# Reading a minibinder's interface with a plasmid stabilization protein

The starting design is a 63-residue minibinder, with a leading loop and two helices resting against a bacterial plasmid stabilization system protein.

Target sequence: MRILWHDAAVFELEEAALYYGGIDDELGQRFTTAAEIVIAEINARPELKRKFDGEARKARLKRFPYAIVYWIDGSDLRIIAVMHLHREPGYWHKRVE

Starting binder: FKEYSPDVMAELKGVMNEAFKAFREIREAVKAGEISKEEEEEKMAEVKKLAIKEMKYLLDKAQ

The predicted pose of the binder on its target:
Amino acid sequence: MRILWHDAAVFELEEAALYYGGIDDELGQRFTTAAEIVIAEINARPELKRKFDGEARKARLKRFPYAIVYWIDGSDLRIIAVMHLHREPGYWHKRVE
Amino acid sequence: FKEYSPDVMAELKGVMNEAFKAFREIREAVKAGEISKEEEEEKMAEVKKLAIKEMKYLLDKAQ
């Protein structure tokens, strides 16, 4: 599929990676790798995860309290958020208006 | 929503990897007694700010 990013999701990915890298550079690398793996998985099998909020779906990163929030739009995979699981539910809704 | 080219994504990853390297060097300097805990916090904040600025530049340039 074609992967499209909301700019806010790119910033969330970088901010999380910088947070973990500030603790331990290897941990920052592991976070980045975990996100890449999940994005590749949802790109290969986009309907594997069920809808959780309207048309949006989420896929959790292993060992990190984050999920990739995404939308399937025809042949486009839209990355809405790299969401910390303790964030206010639905804070990303304006990104898909 | 934007499709970023593989080259842009590779540059973003490079920015992150350089930030991680800088973090490691700062932590090693603290362990060696070359800088204080307060200096560590300031230097970490500077690395984060530079990484974010470089990412914004790359994303704007790709548009």

The binder's loop follows the target strand around Trp5. Helix 1 lays Phe20 and Phe23 beside target Gly21, while helix 2 meets target Val10, Phe11, Glu14 and Leu18.

All structures and binding effects here are computed and await experimental testing. Each candidate makes substitutions in the parent, the best binder so far.

## Phenylalanine 1 to methionine, glycine 14 to aspartate, alanine 32 to lysine

Problem: What comes of changing the loop tip and helix 1?

Solution: Predicted binding is improved, and this becomes the parent. Met1 keeps only target His6 and Arg78 from phenylalanine's broader patch. Asp14 and Lys32 make no lasting target contact, so the benefit may involve helix stability.

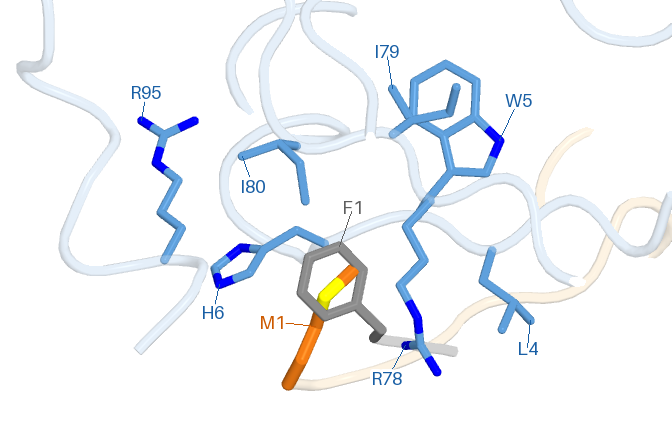
Phenylalanine 1 (gray) to methionine (orange), with target residues including His6 and Arg78 (blue). Dashes in these pictures mark polar contacts in a single prediction; the discussion ignores those that don't recur across predictions.

## Phenylalanine 23 to histidine, lysine 48 to glutamine

Problem: How do the helices take these polar replacements?

Solution: The candidate ranks worse. His23 hydrogen-bonds to the backbone of target Gly21 and Gly22 but loses Leu18, which Gln48 still touches. The hydrophobic contact may outweigh the new bonds.

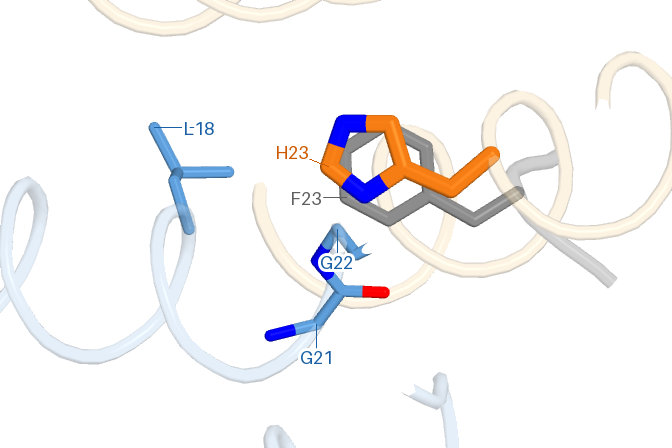
Phenylalanine 23 to histidine, beside target Leu18, Gly21 and Gly22.

## Arginine 27 to lysine, methionine 55 to arginine

Problem: What does an extra positive charge bring?

Solution: Predicted binding is greatly improved, and both substitutions carry forward. Arg55 retains methionine's contacts and adds a salt bridge to target Glu14. Lys27 bonds to the target backbone but gives up the Asp25 bridge. The new charge pair may help, though it is not tested alone.

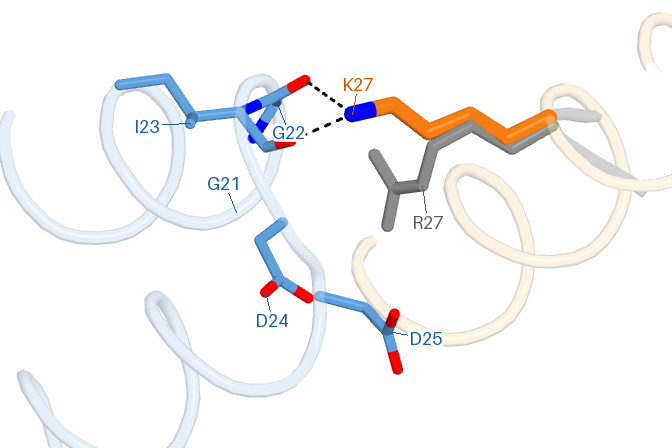
Arginine 27 to lysine, near target Gly21 through Asp25.

## Alanine 51 to tyrosine, isoleucine 52 to phenylalanine, leucine 59 to proline

Problem: How does helix 2 respond to three rings?

Solution: The set is predicted to be damaging. Both aromatics extend their contacts around target Glu14, but Pro59 lets go of target Val10 and may disrupt the helix.

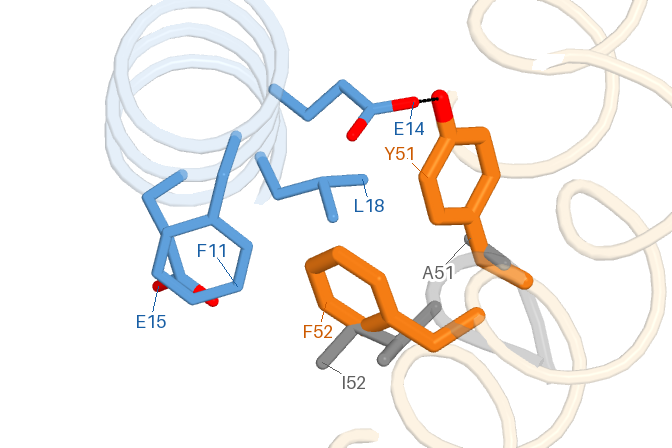
Isoleucine 52 to phenylalanine and alanine 51 to tyrosine, with target Glu14 and Leu18.

## Glutamate 3 to methionine, tyrosine 4 to phenylalanine, phenylalanine 20 to tyrosine, lysine 27 to arginine

Problem: Do these mostly conservative substitutions matter?

Solution: Predicted binding is reduced. Met3 cannot keep the salt bridge to target Arg78, while Phe4 preserves tyrosine's contacts. Tyr20 bonds to target Gly28 but leaves Asp25 and Thr32. Arg27's restored bridge to target Asp25 apparently cannot compensate.

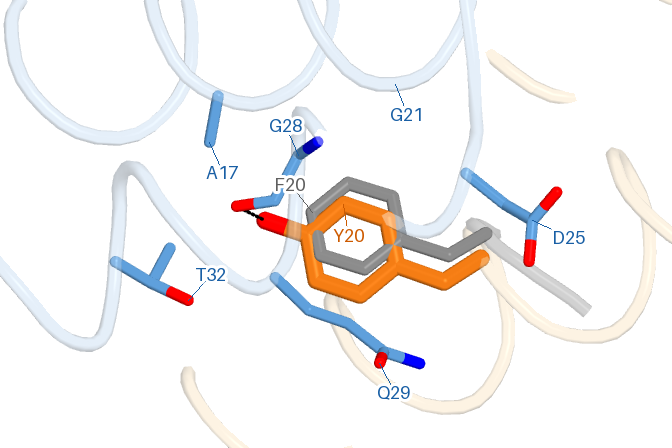
Phenylalanine 20 to tyrosine, among target Ala17, Gly28 and Gln29.

## Glutamate 18 to valine, lysine 27 to arginine

Problem: How does arginine fare alongside a valine in helix 1?

Solution: This pair ranks worse. Arg27 regains target Asp25, but the binder's loop loses its backbone bond to target Asp7 and its Arg78 bridge. Binder position 18 stays off the interface, where valine may weaken the helix.

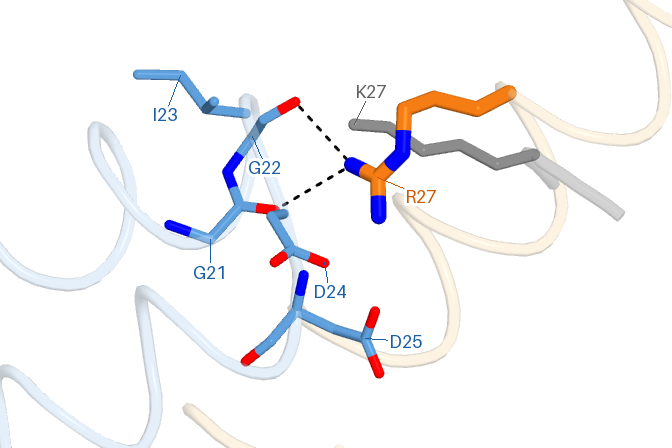
Lysine 27 to arginine, beside target Gly21 through Asp25.

## Lysine 27 to arginine, lysine 32 to serine, isoleucine 52 to phenylalanine, arginine 55 to methionine

Problem: What if two reversions accompany two new residues?

Solution: Predicted binding is sharply reduced. Met55 forfeits the bridge to target Glu14, and the same loop bonds disappear, although Phe52 packs more broadly and Arg27 reaches target Asp25. Ser32, like lysine, stays clear of the target. No single cause is isolated.

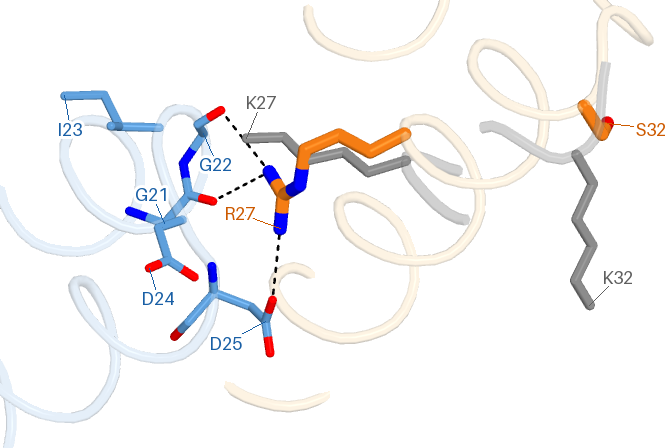
Lysine 27 to arginine and lysine 32 to serine, with target Gly21 through Asp25.

## Isoleucine 52 to arginine, arginine 55 to phenylalanine

Problem: Can the arginine move one helical turn?

Solution: The move is predicted to be damaging. Arg52 takes over the bridge to target Glu14, which isoleucine only grazes, while Phe55 loses target Phe11 and the loop shifts again. Pairing with that glutamate seems insufficient.

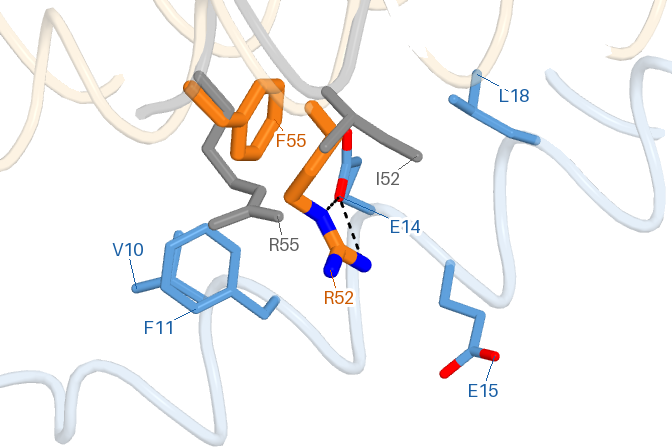
Arginine 55 to phenylalanine and isoleucine 52 to arginine, by target Phe11 and Glu14.

## Glutamate 11 to isoleucine, lysine 27 to arginine, alanine 45 to glutamate, arginine 55 to methionine

Problem: How do the two reversions fare in different company?

Solution: The candidate ranks better and becomes the parent. Arg27 recovers the bridge to target Asp25, Met55 drops the one to target Glu14, and binder Val8 gains target Trp5 and Val10. Neither Ile11 nor Glu45 holds the target, so any contribution is probably indirect.

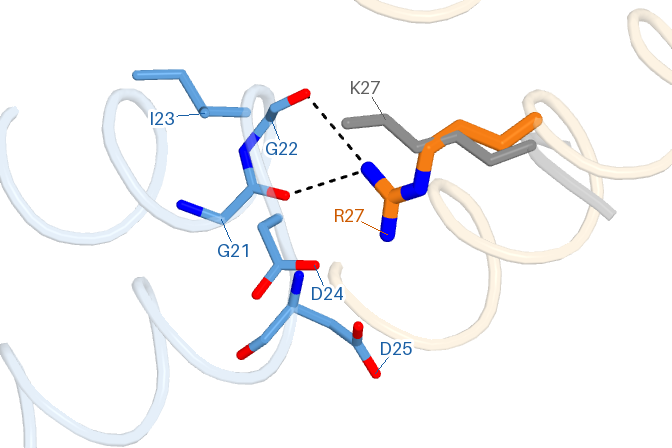
Lysine 27 to arginine, with target Gly21, Gly22 and Asp25.

## Lysine 2 to threonine, valine 15 to alanine, phenylalanine 20 to glutamine, arginine 24 to histidine

Problem: What follows from reworking the loop and mid-helix 1?

Solution: Predicted binding is reduced. Gln20 trades the ring's broad packing for contact with target Asp25, while His24 loses that residue's salt bridge. These changes likely matter most, since Thr2 keeps its backbone bond and Ala15 sheds only a marginal contact.

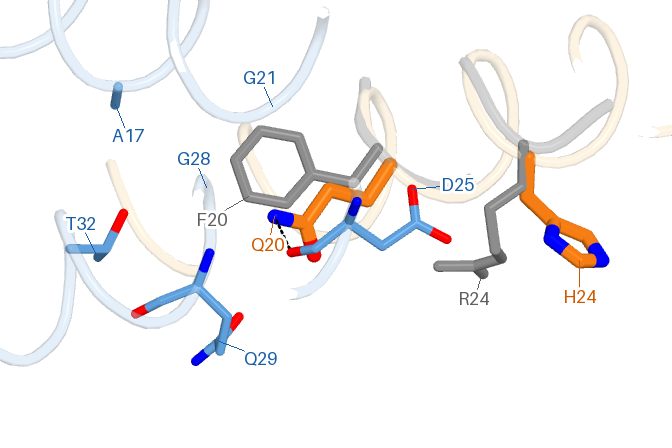
Phenylalanine 20 to glutamine and arginine 24 to histidine, near target Asp25 and Gly28.

## Leucine 12 to aspartate, methionine 16 to valine, phenylalanine 20 to leucine, lysine 48 to valine

Problem: What do an acid and three smaller side chains do?

Solution: The candidate ranks far worse, with no reliable placement on the target. In the parent, these positions cover target Leu13, Glu14, Ala17 and Leu18. Lost packing and an acid beside target Glu14 are plausible causes.

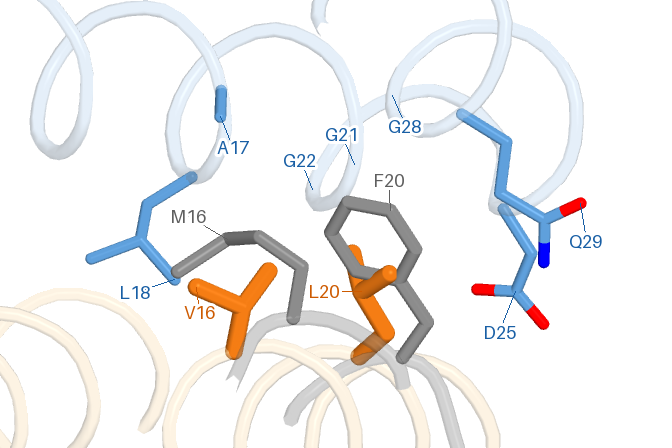
Phenylalanine 20 to leucine and methionine 16 to valine, with target Ala17 and Leu18.

## Isoleucine 11 to lysine, methionine 55 to phenylalanine

Problem: How do the helices take added charge and bulk?

Solution: The pair is predicted to be severely damaging. Phe55 keeps target Val10 and Glu14, and Lys11 remains off the interface, so local contacts offer little explanation. The loop does lose its bonds to target Asp7 and Arg78.

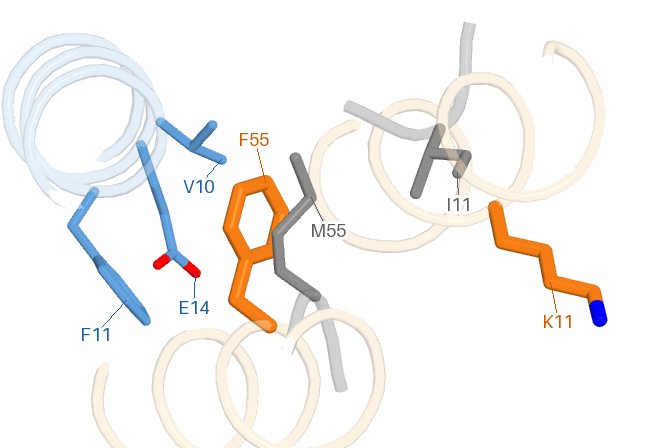
Methionine 55 to phenylalanine and isoleucine 11 to lysine, with target Val10, Phe11 and Glu14.

## Arginine 27 to glycine, leucine 59 to tyrosine

Problem: What if one side chain goes and another grows?

Solution: The result ranks worse. Gly27 abandons target Gly21, Gly22 and Asp25 and may loosen the helix. Tyr59 adds hydrogen bonds to target Trp5 and Asp7, but binder Lys2 loses the latter.

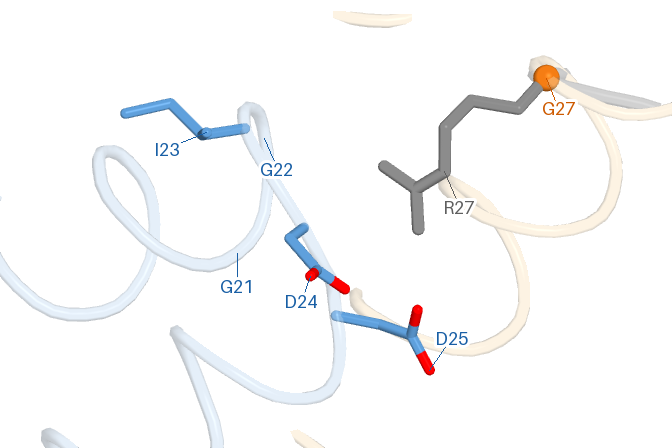
Arginine 27 to glycine, beside target Gly21 through Asp25.

## Methionine 1 to glutamate, glutamate 3 to leucine, alanine 51 to glutamine

Problem: Can the loop's acid move while position 51 grows?

Solution: Predicted binding is essentially unchanged, and the parent stays. Leu3 loses the bridge to target Arg78 but replaces position 1 against target His6. Gln51 only brushes target Leu18. That bridge appears dispensable.

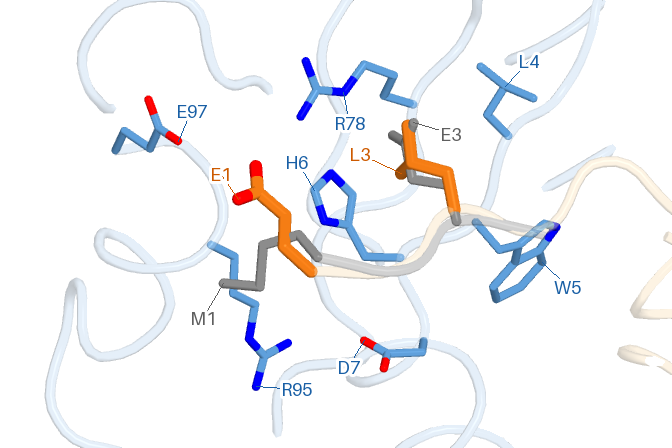
Glutamate 3 to leucine and methionine 1 to glutamate, near target His6 and Arg78.

## Tyrosine 4 to valine, methionine 9 to tyrosine, phenylalanine 23 to threonine, methionine 55 to arginine

Problem: What results from substitutions in all three segments?

Solution: This candidate ranks worse. Val4 shifts its backbone pairing from target Trp5 to Ile3, Tyr9 leaves target Ala35 and Ile39, and Thr23 loses target Leu18. These losses may outweigh Arg55's bridge to target Glu14.

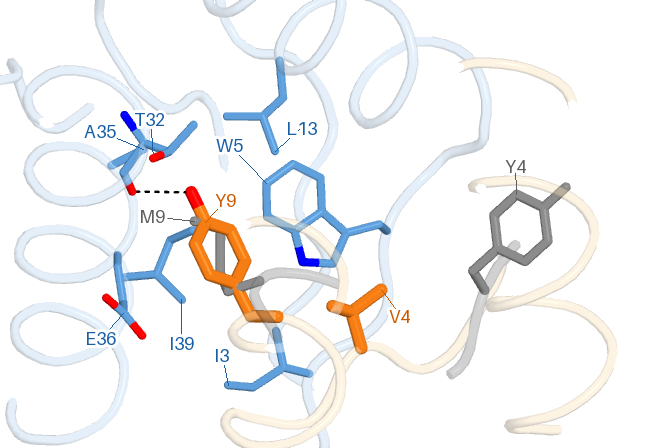
Methionine 9 to tyrosine and tyrosine 4 to valine, with target Ile3, Trp5 and Glu36.

## Methionine 1 to phenylalanine, glutamate 45 to alanine

Problem: Does restoring these starting residues matter?

Solution: Both together are predicted to be tolerated, without displacing the parent. Phe1 spreads over more target residues, and binder Lys2 switches its backbone pairing from target Asp7 to Trp5. Position 45 remains out of contact.

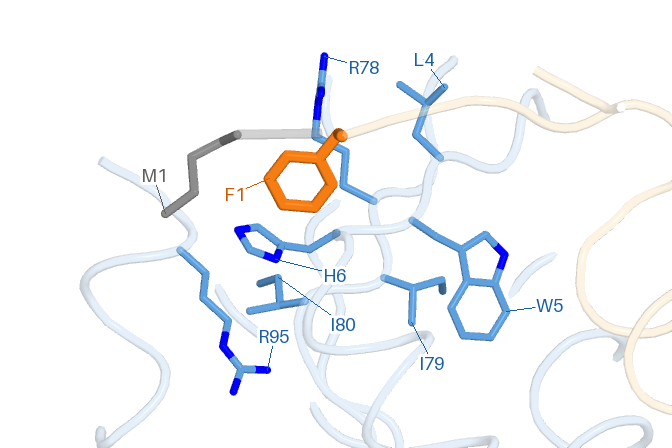
Methionine 1 to phenylalanine, the old binder overlaid on the new pose, near target Trp5, His6 and Arg78.

## Asparagine 17 to valine, arginine 24 to alanine

Problem: What happens when two polar helix 1 residues turn nonpolar?

Solution: Predicted binding is about the same, so the parent remains. A hydrogen bond to target Gln29 and a bridge to target Asp25 vanish, perhaps cheaply because water can replace them.

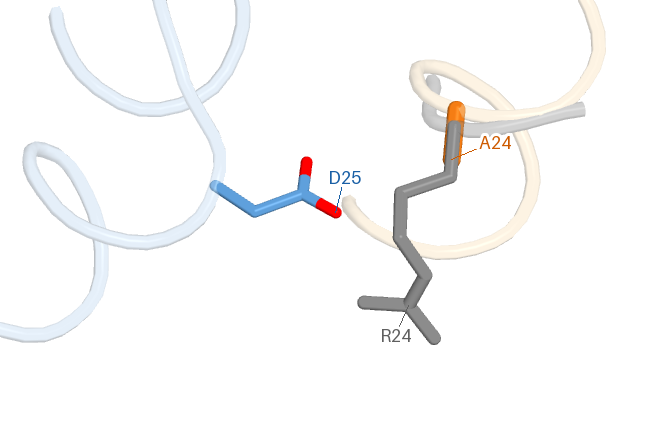
Arginine 24 to alanine, beside target Asp25.

## What the target wants

The best design is the candidate that introduces Ile11 and Glu45. It also carries Met1, Asp14 and Lys32, and ranks far better than the start.

Final binder: MKEYSPDVMAILKDVMNEAFKAFREIREAVKKGEISKEEEEEKMEEVKKLAIKEMKYLLDKAQ

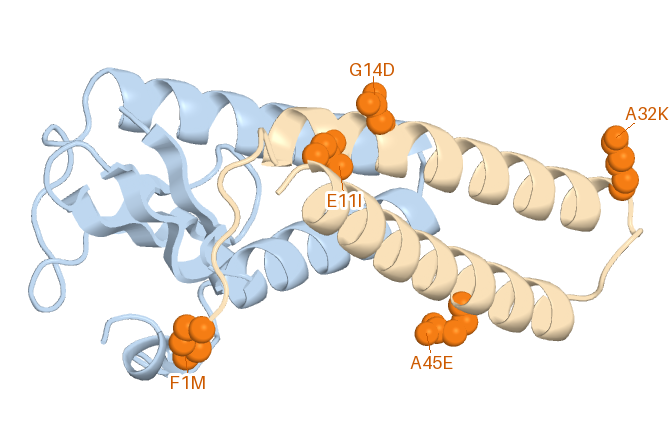
The final complex, with the target pale blue, the binder pale orange and changed side chains as orange spheres.

The predictions favor a hydrophobic helix 1 face: Met9 against target Trp5 and Ile39, Leu12 and Met16 along target Leu13 to Leu18, and phenylalanines at 20 and 23, where target glycines leave room for flat rings. Binder position 27 suits a long, basic side chain that reaches the target backbone. Position 55 suits flexible methionine or arginine, depending on context, beside target Val10 and Glu14. The loop pairs with the target backbone and accepts some variation.

The predictions disfavor smaller or polar residues on the hydrophobic face, phenylalanine at 55, glycine at 27 and proline at 59, although each lesson comes from grouped substitutions. Four of the five retained substitutions lack steady target contact, so positions outside the interface deserve attention too.